Scientist: The target is the C-terminal domain of Arabidopsis thaliana glutathione S-transferase U12: LPSERAFARFWAHFVDGKLFESIDAVAGAKDDAARMTLAGNLMENLAALEEAFQKSSKGGDFFGGGNIGFVDITVGAIVGPISVIEAFSGVKFLRPDTTPGLIQWAEKFRAHEAVKPYMPTVAEFIEFAKKKF

The starting nanobody, numbered sequentially along its chain, is: EVQLVESGGGLVQPGRSLTLSCAASGFTVSDNVVGWYRQAPGKQRELVAAIYLKIIVYADSVKGRFTISRDNAKNSIYLQMNSLRPEDTALYYCAAQLDDDSLKDYWGQGTQVTVSS

Modelled complex:
Amino acid sequence: LPSERAFARFWAHFVDGKLFESIDAVAGAKDDAARMTLAGNLMENLAALEEAFQKSSKGGDFFGGGNIGFVDITVGAIVGPISVIEAFSGVKFLRPDTTPGLIQWAEKFRAHEAVKPYMPTVAEFIEFAKKKF
Amino acid sequence: EVQLVESGGGLVQPGRSLTLSCAASGFTVSDNVVGWYRQAPGKQRELVAAIYLKIIVYADSVKGRFTISRDNAKNSIYLQMNSLRPEDTALYYCAAQLDDDSLKDYWGQGTQVTVSS
Repeated sequence: LPSERAFARFWAHFVDGKLFESIDAVAGAKDDAARMTLAGNLMENLAALEEAFQKSSKGGDFFGGGNIGFVDITVGAIVGPISVIEAFSGVKFLRPDTTPGLIQWAEKFRAHEAVKPYMPTVAEFIEFAKKKF
Repeated sequence: EVQLVESGGGLVQPGRSLTLSCAASGFTVSDNVVGWYRQAPGKQRELVAAIYLKIIVYADSVKGRFTISRDNAKNSIYLQMNSLRPEDTALYYCAAQLDDDSLKDYWGQGTQVTVSS
């Protein structure tokens, strides 16, 4: 059955459409007033993601529960970019008060043996971002 | 038993509007990924719009024209389709993916939308 396919399209659209758009908007903000407004949009998207994580993980470390799954791989694409804009802006988007689950998830995701060898460091992401932006 | 029952399809002229409804039973629409897919003849089924908790997504081809909504009290989802075009002609399915121990997608029987001059 195509359950993975339907579920994948939902998450891919959210990541590519809302999450990356709001991350890119913060990264490209022209002044502090614009950045604050755009940061609010990103925080709303992350709060929605936090709620989805709490529901989907069912107490486990990953969106897939006890094991890393397709949703984790799809959503995990934002882990690096979020770290970069936090470093550039000095603003924390993953926060203990609003996204405690995503904080712990991101740490576990980056450290997972299937992910860790392929995850650029924050410094590497910053260098790539400078070339692209 | 999980059931999804679509209604509201029909034949309309380009530029007109339709509202599709999907009544769900056997699960709660507020707790699961639910949405609308469509399949035109000879094509693969494609996502139109979906909602999970506070997350809503749309296919690029319908953004700005279609709106998904959810009524938790009626355990239903809706698709408001404005500015319909001939390329929106398809069989529209309500679909759900439950967060239980099943990996199955659940589908309704579909409701036909035909946009023709």

Colleague: All structures and outcomes here are computed predictions, with nothing measured in a lab.

Scientist: Taking that nanobody as the working design, what does I55T in CDR2 do?

Colleague: The mutant ranks far lower. Binder I55 nestles against target F10, W11, F14 and A48, a hydrophobic patch on the helices. With threonine there is no reliably predicted complex to inspect, but a smaller, polar side chain probably suits that patch poorly. I55 stays.

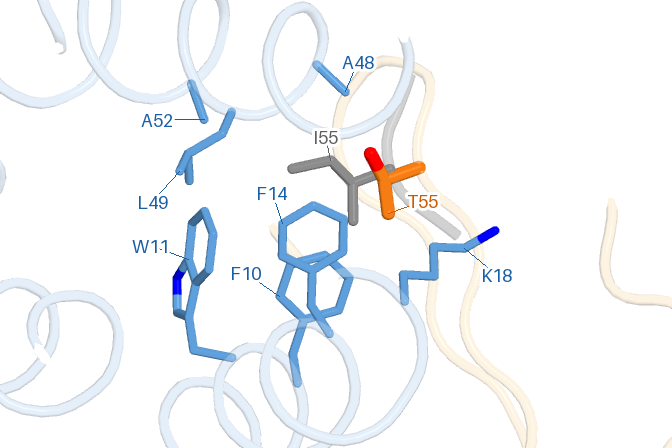
I55T is shown near target F10, W11, F14 and A48, with the old side chain gray, the new one orange and target residues blue. These views use one predicted model apiece and draw its polar contacts as dashes; some don't hold up in repeat predictions, and the text doesn't count them.

Scientist: What about reversing the neighboring charge with K54E?

Colleague: That is computed to be unfavorable. Binder K54 forms a salt bridge with target E51, and glutamate puts two negative charges together instead, the likely source of the penalty. Elsewhere, binder D31 stops resting against target K55, while binder D99 gains a salt bridge to target K58. The lysine is kept.

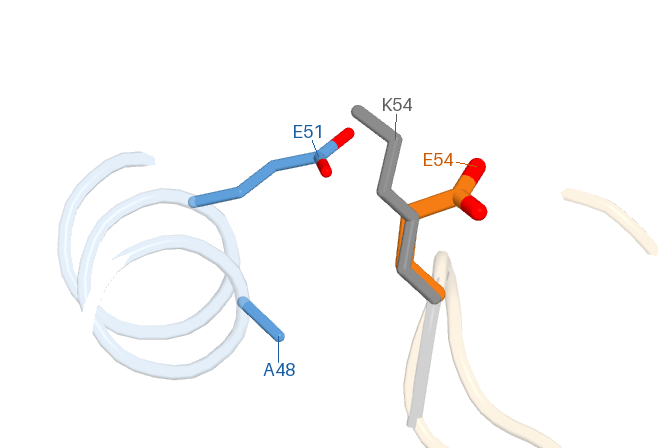
K54E is shown with target A48 and E51.

Scientist: How do A50N in CDR2 and Q97R in CDR3 fare together?

Colleague: They rank far lower, and neither is kept. In the working design, A50 lies against target F10 and Q97 against target F7. The mutant cannot be placed on the target with confidence. A larger polar group or a positive charge may fit badly beside those rings, but the pair doesn't reveal which replacement is responsible.

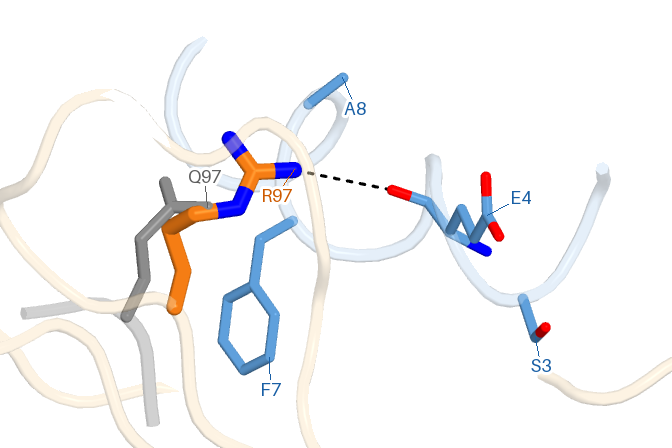
Q97R is shown with target S3, E4, F7 and A8.

Scientist: And Y58N, in CDR2?

Colleague: The ranking is essentially unchanged. Tyrosine and asparagine both only graze target H13, so this side chain seems to contribute little to the interface. The working design retains Y58.

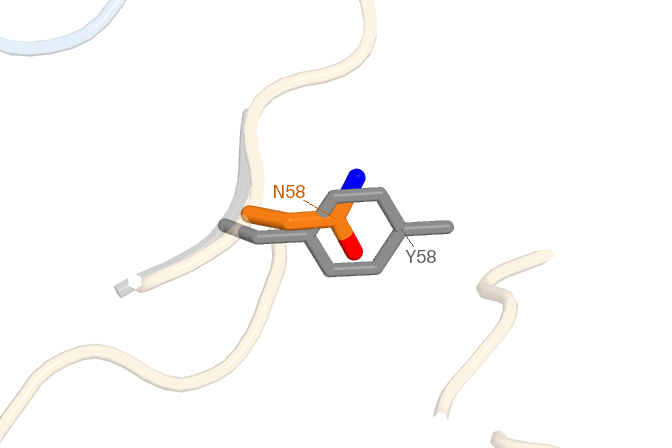
Y58N is shown with no target residue near enough to draw.

Scientist: Suppose D31F in CDR1 is combined with D99T in CDR3.

Colleague: The combination is computed to be strongly unfavorable. Binder D31 leans on target K55 and forms a salt bridge with it, whereas phenylalanine finds no lasting contact. Binder D99 has a backbone hydrogen bond to target K58, which threonine hardly reaches, although binder D100 picks up a salt bridge there. Removing two acids near these lysines plausibly hurts, but their effects can't be separated. Both aspartates stay.

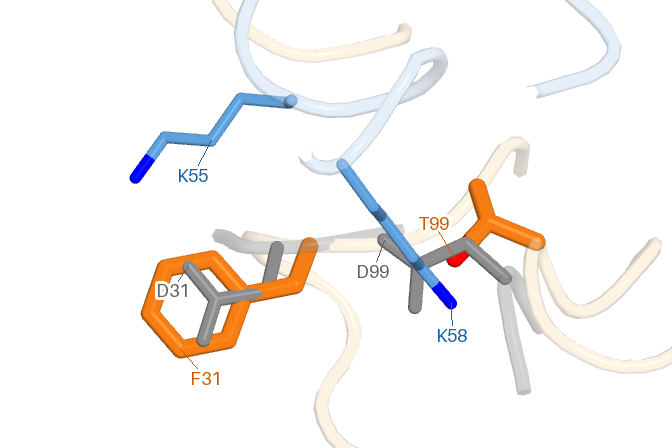
D31F and D99T are shown with target K55 and K58.

Scientist: What happens with I55L, which only rearranges the side chain's branching?

Colleague: It ranks lower. Leucine still touches target F10, W11, F14 and A48 and adds A52, but the backbone hydrogen bond from binder I56 to target K18 disappears. Taken with the threonine mutant, this suggests that the site is sensitive to shape as well as hydrophobicity. Isoleucine remains.

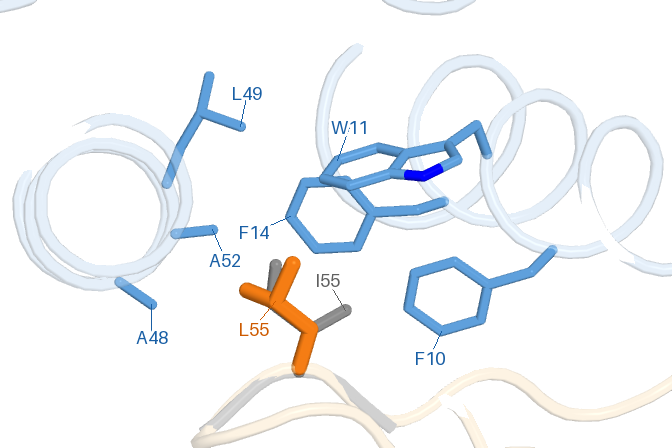
I55L is shown among target F10, W11, F14, A48 and A52.

Scientist: How about L53Q, in the same loop?

Colleague: It ranks about level with the working design. Binder L53 lies across target E51, A52 and K55, while glutamine touches only K55. Binder D99 also gains a salt bridge to target K58. Either the lost packing matters little or that bridge offsets it. The replacement isn't carried forward.

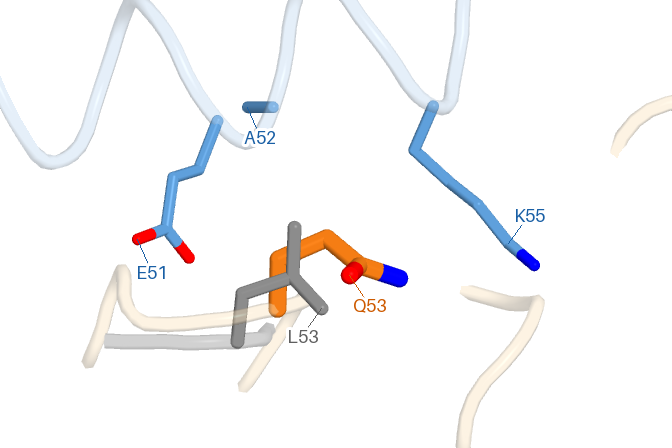
L53Q is shown beside target E51, A52 and K55.

Scientist: What does A50I do?

Colleague: This mutant ranks far lower. Isoleucine meets target F10 just as alanine does, but binder I55 loses touch with target W11, and binder D31 no longer rests on target K55. Binder Q97 gains a hydrogen bond to the backbone of target F7. My inference is that extra bulk against F10 shifts the binder out of its close fit. A50 stays.

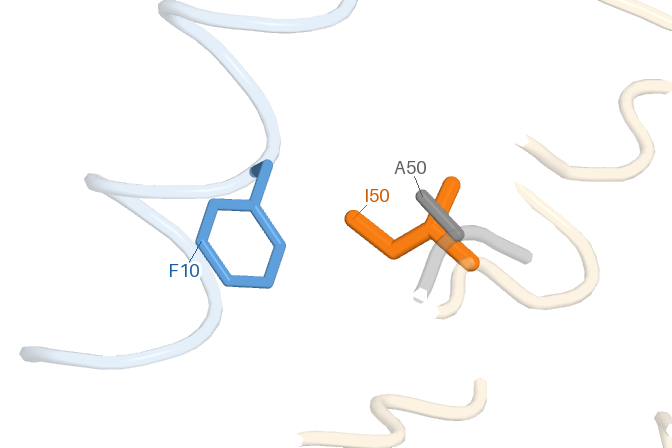
A50I is shown against target F10.

Scientist: And Y52M, also in CDR2?

Colleague: That is computed to be roughly neutral. Binder Y52 contacts target F10, W11 and A52, and methionine holds on to the two aromatics, which may be what counts. The binder loses its D31 salt bridge to target K55 and its I56 hydrogen bond to target K18, while its D99 gains a salt bridge to target K58. Tyrosine is retained.

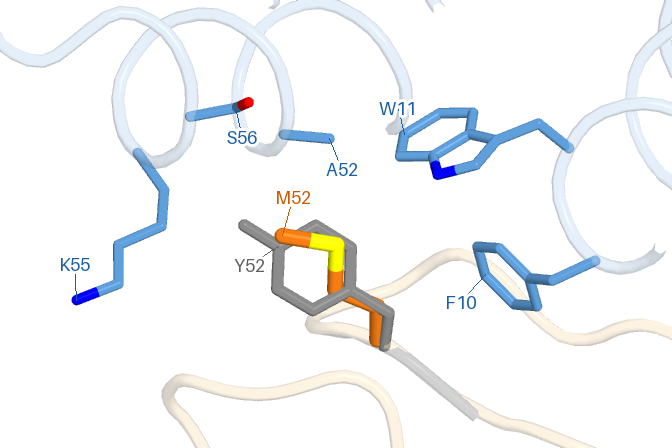
Y52M is shown with target F10, W11 and A52.

Scientist: What comes of L53T?

Colleague: The rank hardly moves, so L53 stays. Threonine covers target E51, A52 and K55 as leucine does. Binder Y52 now reaches target K55 and S56, hydrogen bonding to the S56 backbone, while binder D31 loses its packing against K55. The bond from binder I56 to target K18 vanishes again without a net penalty, so its loss alone may not explain the I55L result.

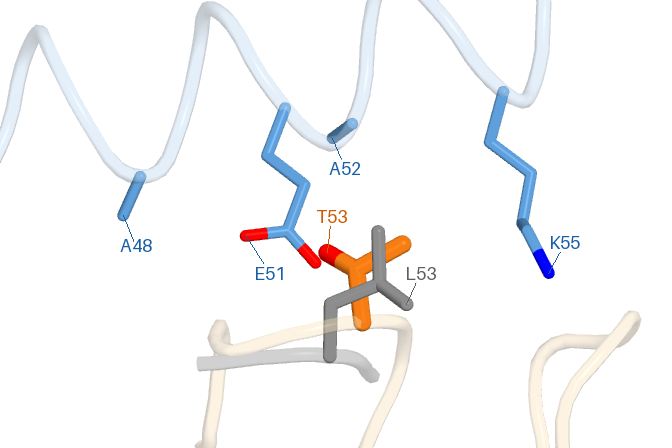
L53T is shown with target A48, E51, A52 and K55.

Scientist: How does the CDR2 pair Y52E and V57L compare?

Colleague: It is computed to be highly unfavorable and is dropped. Binder Y52 normally covers target F10, W11 and A52, and binder V57 sits against target F10, H13 and F14. No trustworthy arrangement emerges for the mutant. Burying a carboxylate beside aromatic rings could be costly, as could crowding from leucine, but neither effect is isolated here.

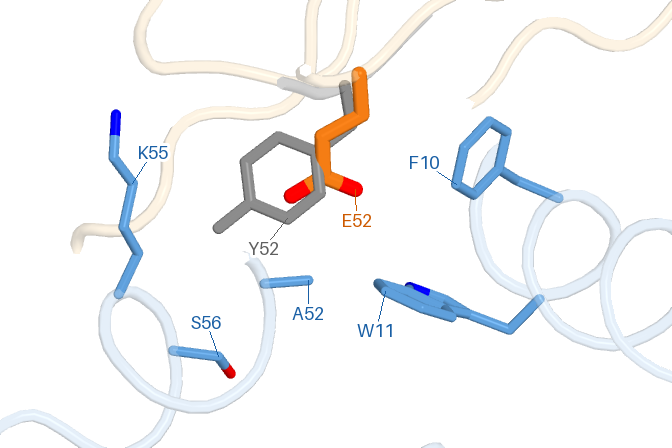
Y52E is shown near target F10, W11 and A52.

Scientist: What if the replacement is L53R?

Colleague: Then the design ranks lower. In place of leucine's packing, arginine forms a salt bridge with target E51 but comes close to the positive target K55. Binder K54 also loses its own bridge to E51. Since glutamine and threonine are tolerated, the trouble is probably the added charge, which competes with one lysine and repels another. Leucine is kept.

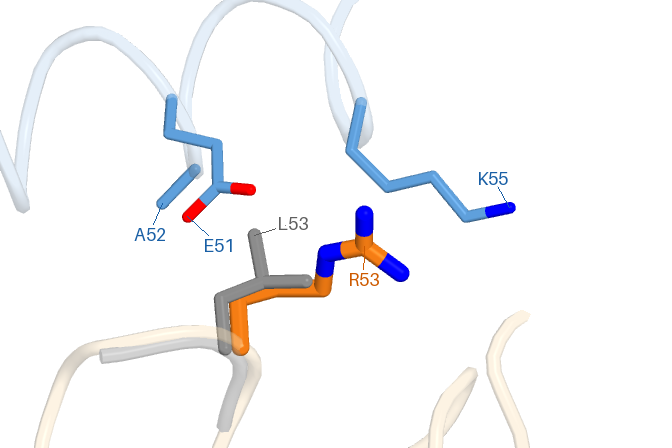
L53R is shown alongside target E51, A52 and K55.

Scientist: Where does Y52Q land?

Colleague: It ranks lower than the working design, which keeps Y52. Glutamine holds target F10 but gives up W11 and A52. Binder L47 and A50 gain contact with target F7, and binder I56 loses its bond to target K18. Methionine keeps W11 and holds its rank, so position 52 appears to need a largely nonpolar side chain spanning both rings.

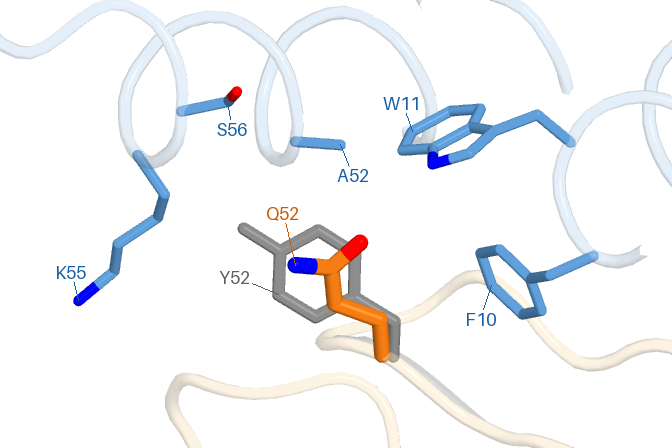
Y52Q is shown with target F10, W11 and A52.

Scientist: What about Q97E together with D100I, both in CDR3?

Colleague: That mutant ranks higher and becomes the working design. Binder residue 97 lies against target F7 either way. Binder D100 has no stable partner, whereas isoleucine reaches target W11, S56 and V71. Binder D101 now meets target G69 and hydrogen bonds to the backbone of target F70. Binder A50 also gains target F7, though binder I55 loses W11. Extending the hydrophobic contact through I100 is a plausible explanation, but the credit belongs to the pair.

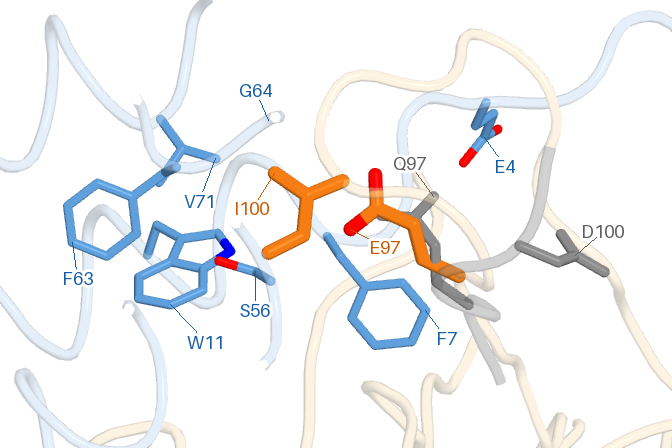
Q97E and D100I are shown with target F7, W11, S56 and V71.

Scientist: On that background, what does V33P in CDR1 do?

Colleague: It is computed to be favorable and is carried forward. Valine touches target F7 and F10, and proline only F7, so the contacts don't explain the gain. Proline restricts the backbone and might steady the loop in a suitable shape, but that is conjecture.

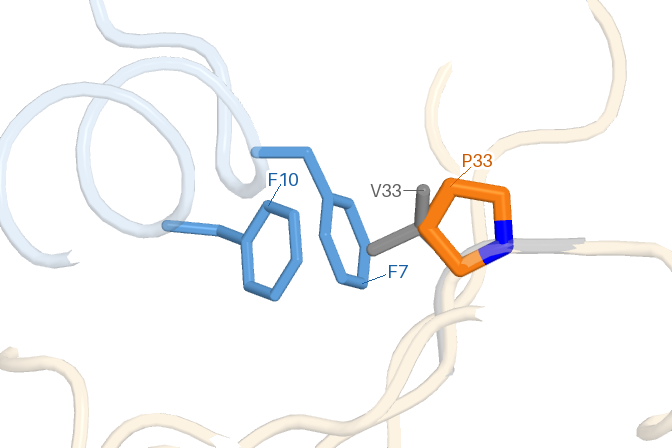
V33P is shown beside target F7 and F10.

Scientist: And D105E, in CDR3?

Colleague: It ranks higher and joins the working design. Binder D105 rests against target R5 and A6 and hydrogen bonds to the A6 backbone. Glutamate lies along A6 and F7 and bonds to the backbone of both, while binder L47 loses contact with target R9. The charge is the same, so the extra methylene probably gives the carboxylate a better reach.

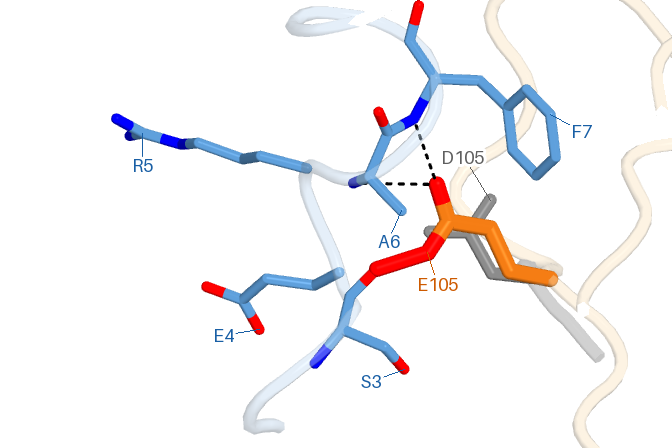
D105E is shown with target R5, A6 and F7.

Scientist: Which design comes out best overall?

Colleague: The one carrying V33P, Q97E, D100I and D105E. It ranks far higher than the start, and its interface is predicted with confidence: EVQLVESGGGLVQPGRSLTLSCAASGFTVSDNPVGWYRQAPGKQRELVAAIYLKIIVYADSVKGRFTISRDNAKNSIYLQMNSLRPEDTALYYCAAELDIDSLKEYWGQGTQVTVSS

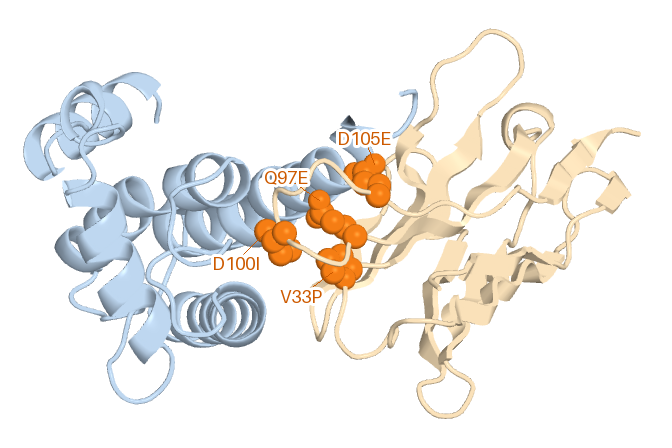
The whole final complex is shown with the target pale blue, the binder pale orange and the side chains that differ from the start as orange spheres.

Scientist: So what does this target want from a binder?

Colleague: The predictions favor a closely fitted, mostly nonpolar surface over target F7, F10, W11 and F14. In the binder, that means a small alanine at 50, tyrosine or methionine at 52, and isoleucine at 55, with V57 alongside. Proline is preferred to valine at 33. In CDR3, they favor E97 and I100 as a pair, and a glutamate at 105 that reaches the target backbone at A6 and F7.

Around that core they favor complementary charges, with binder K54 facing target E51, and binder D31 and D99 facing target K55 and K58, although those two acids are only replaced together. Binder position 53 accepts leucine, glutamine or threonine, and 58 tolerates asparagine. The predictions argue against bulk at 50, glutamine at 52, a positive charge at 53, a negative charge at 54, and either threonine or leucine at 55.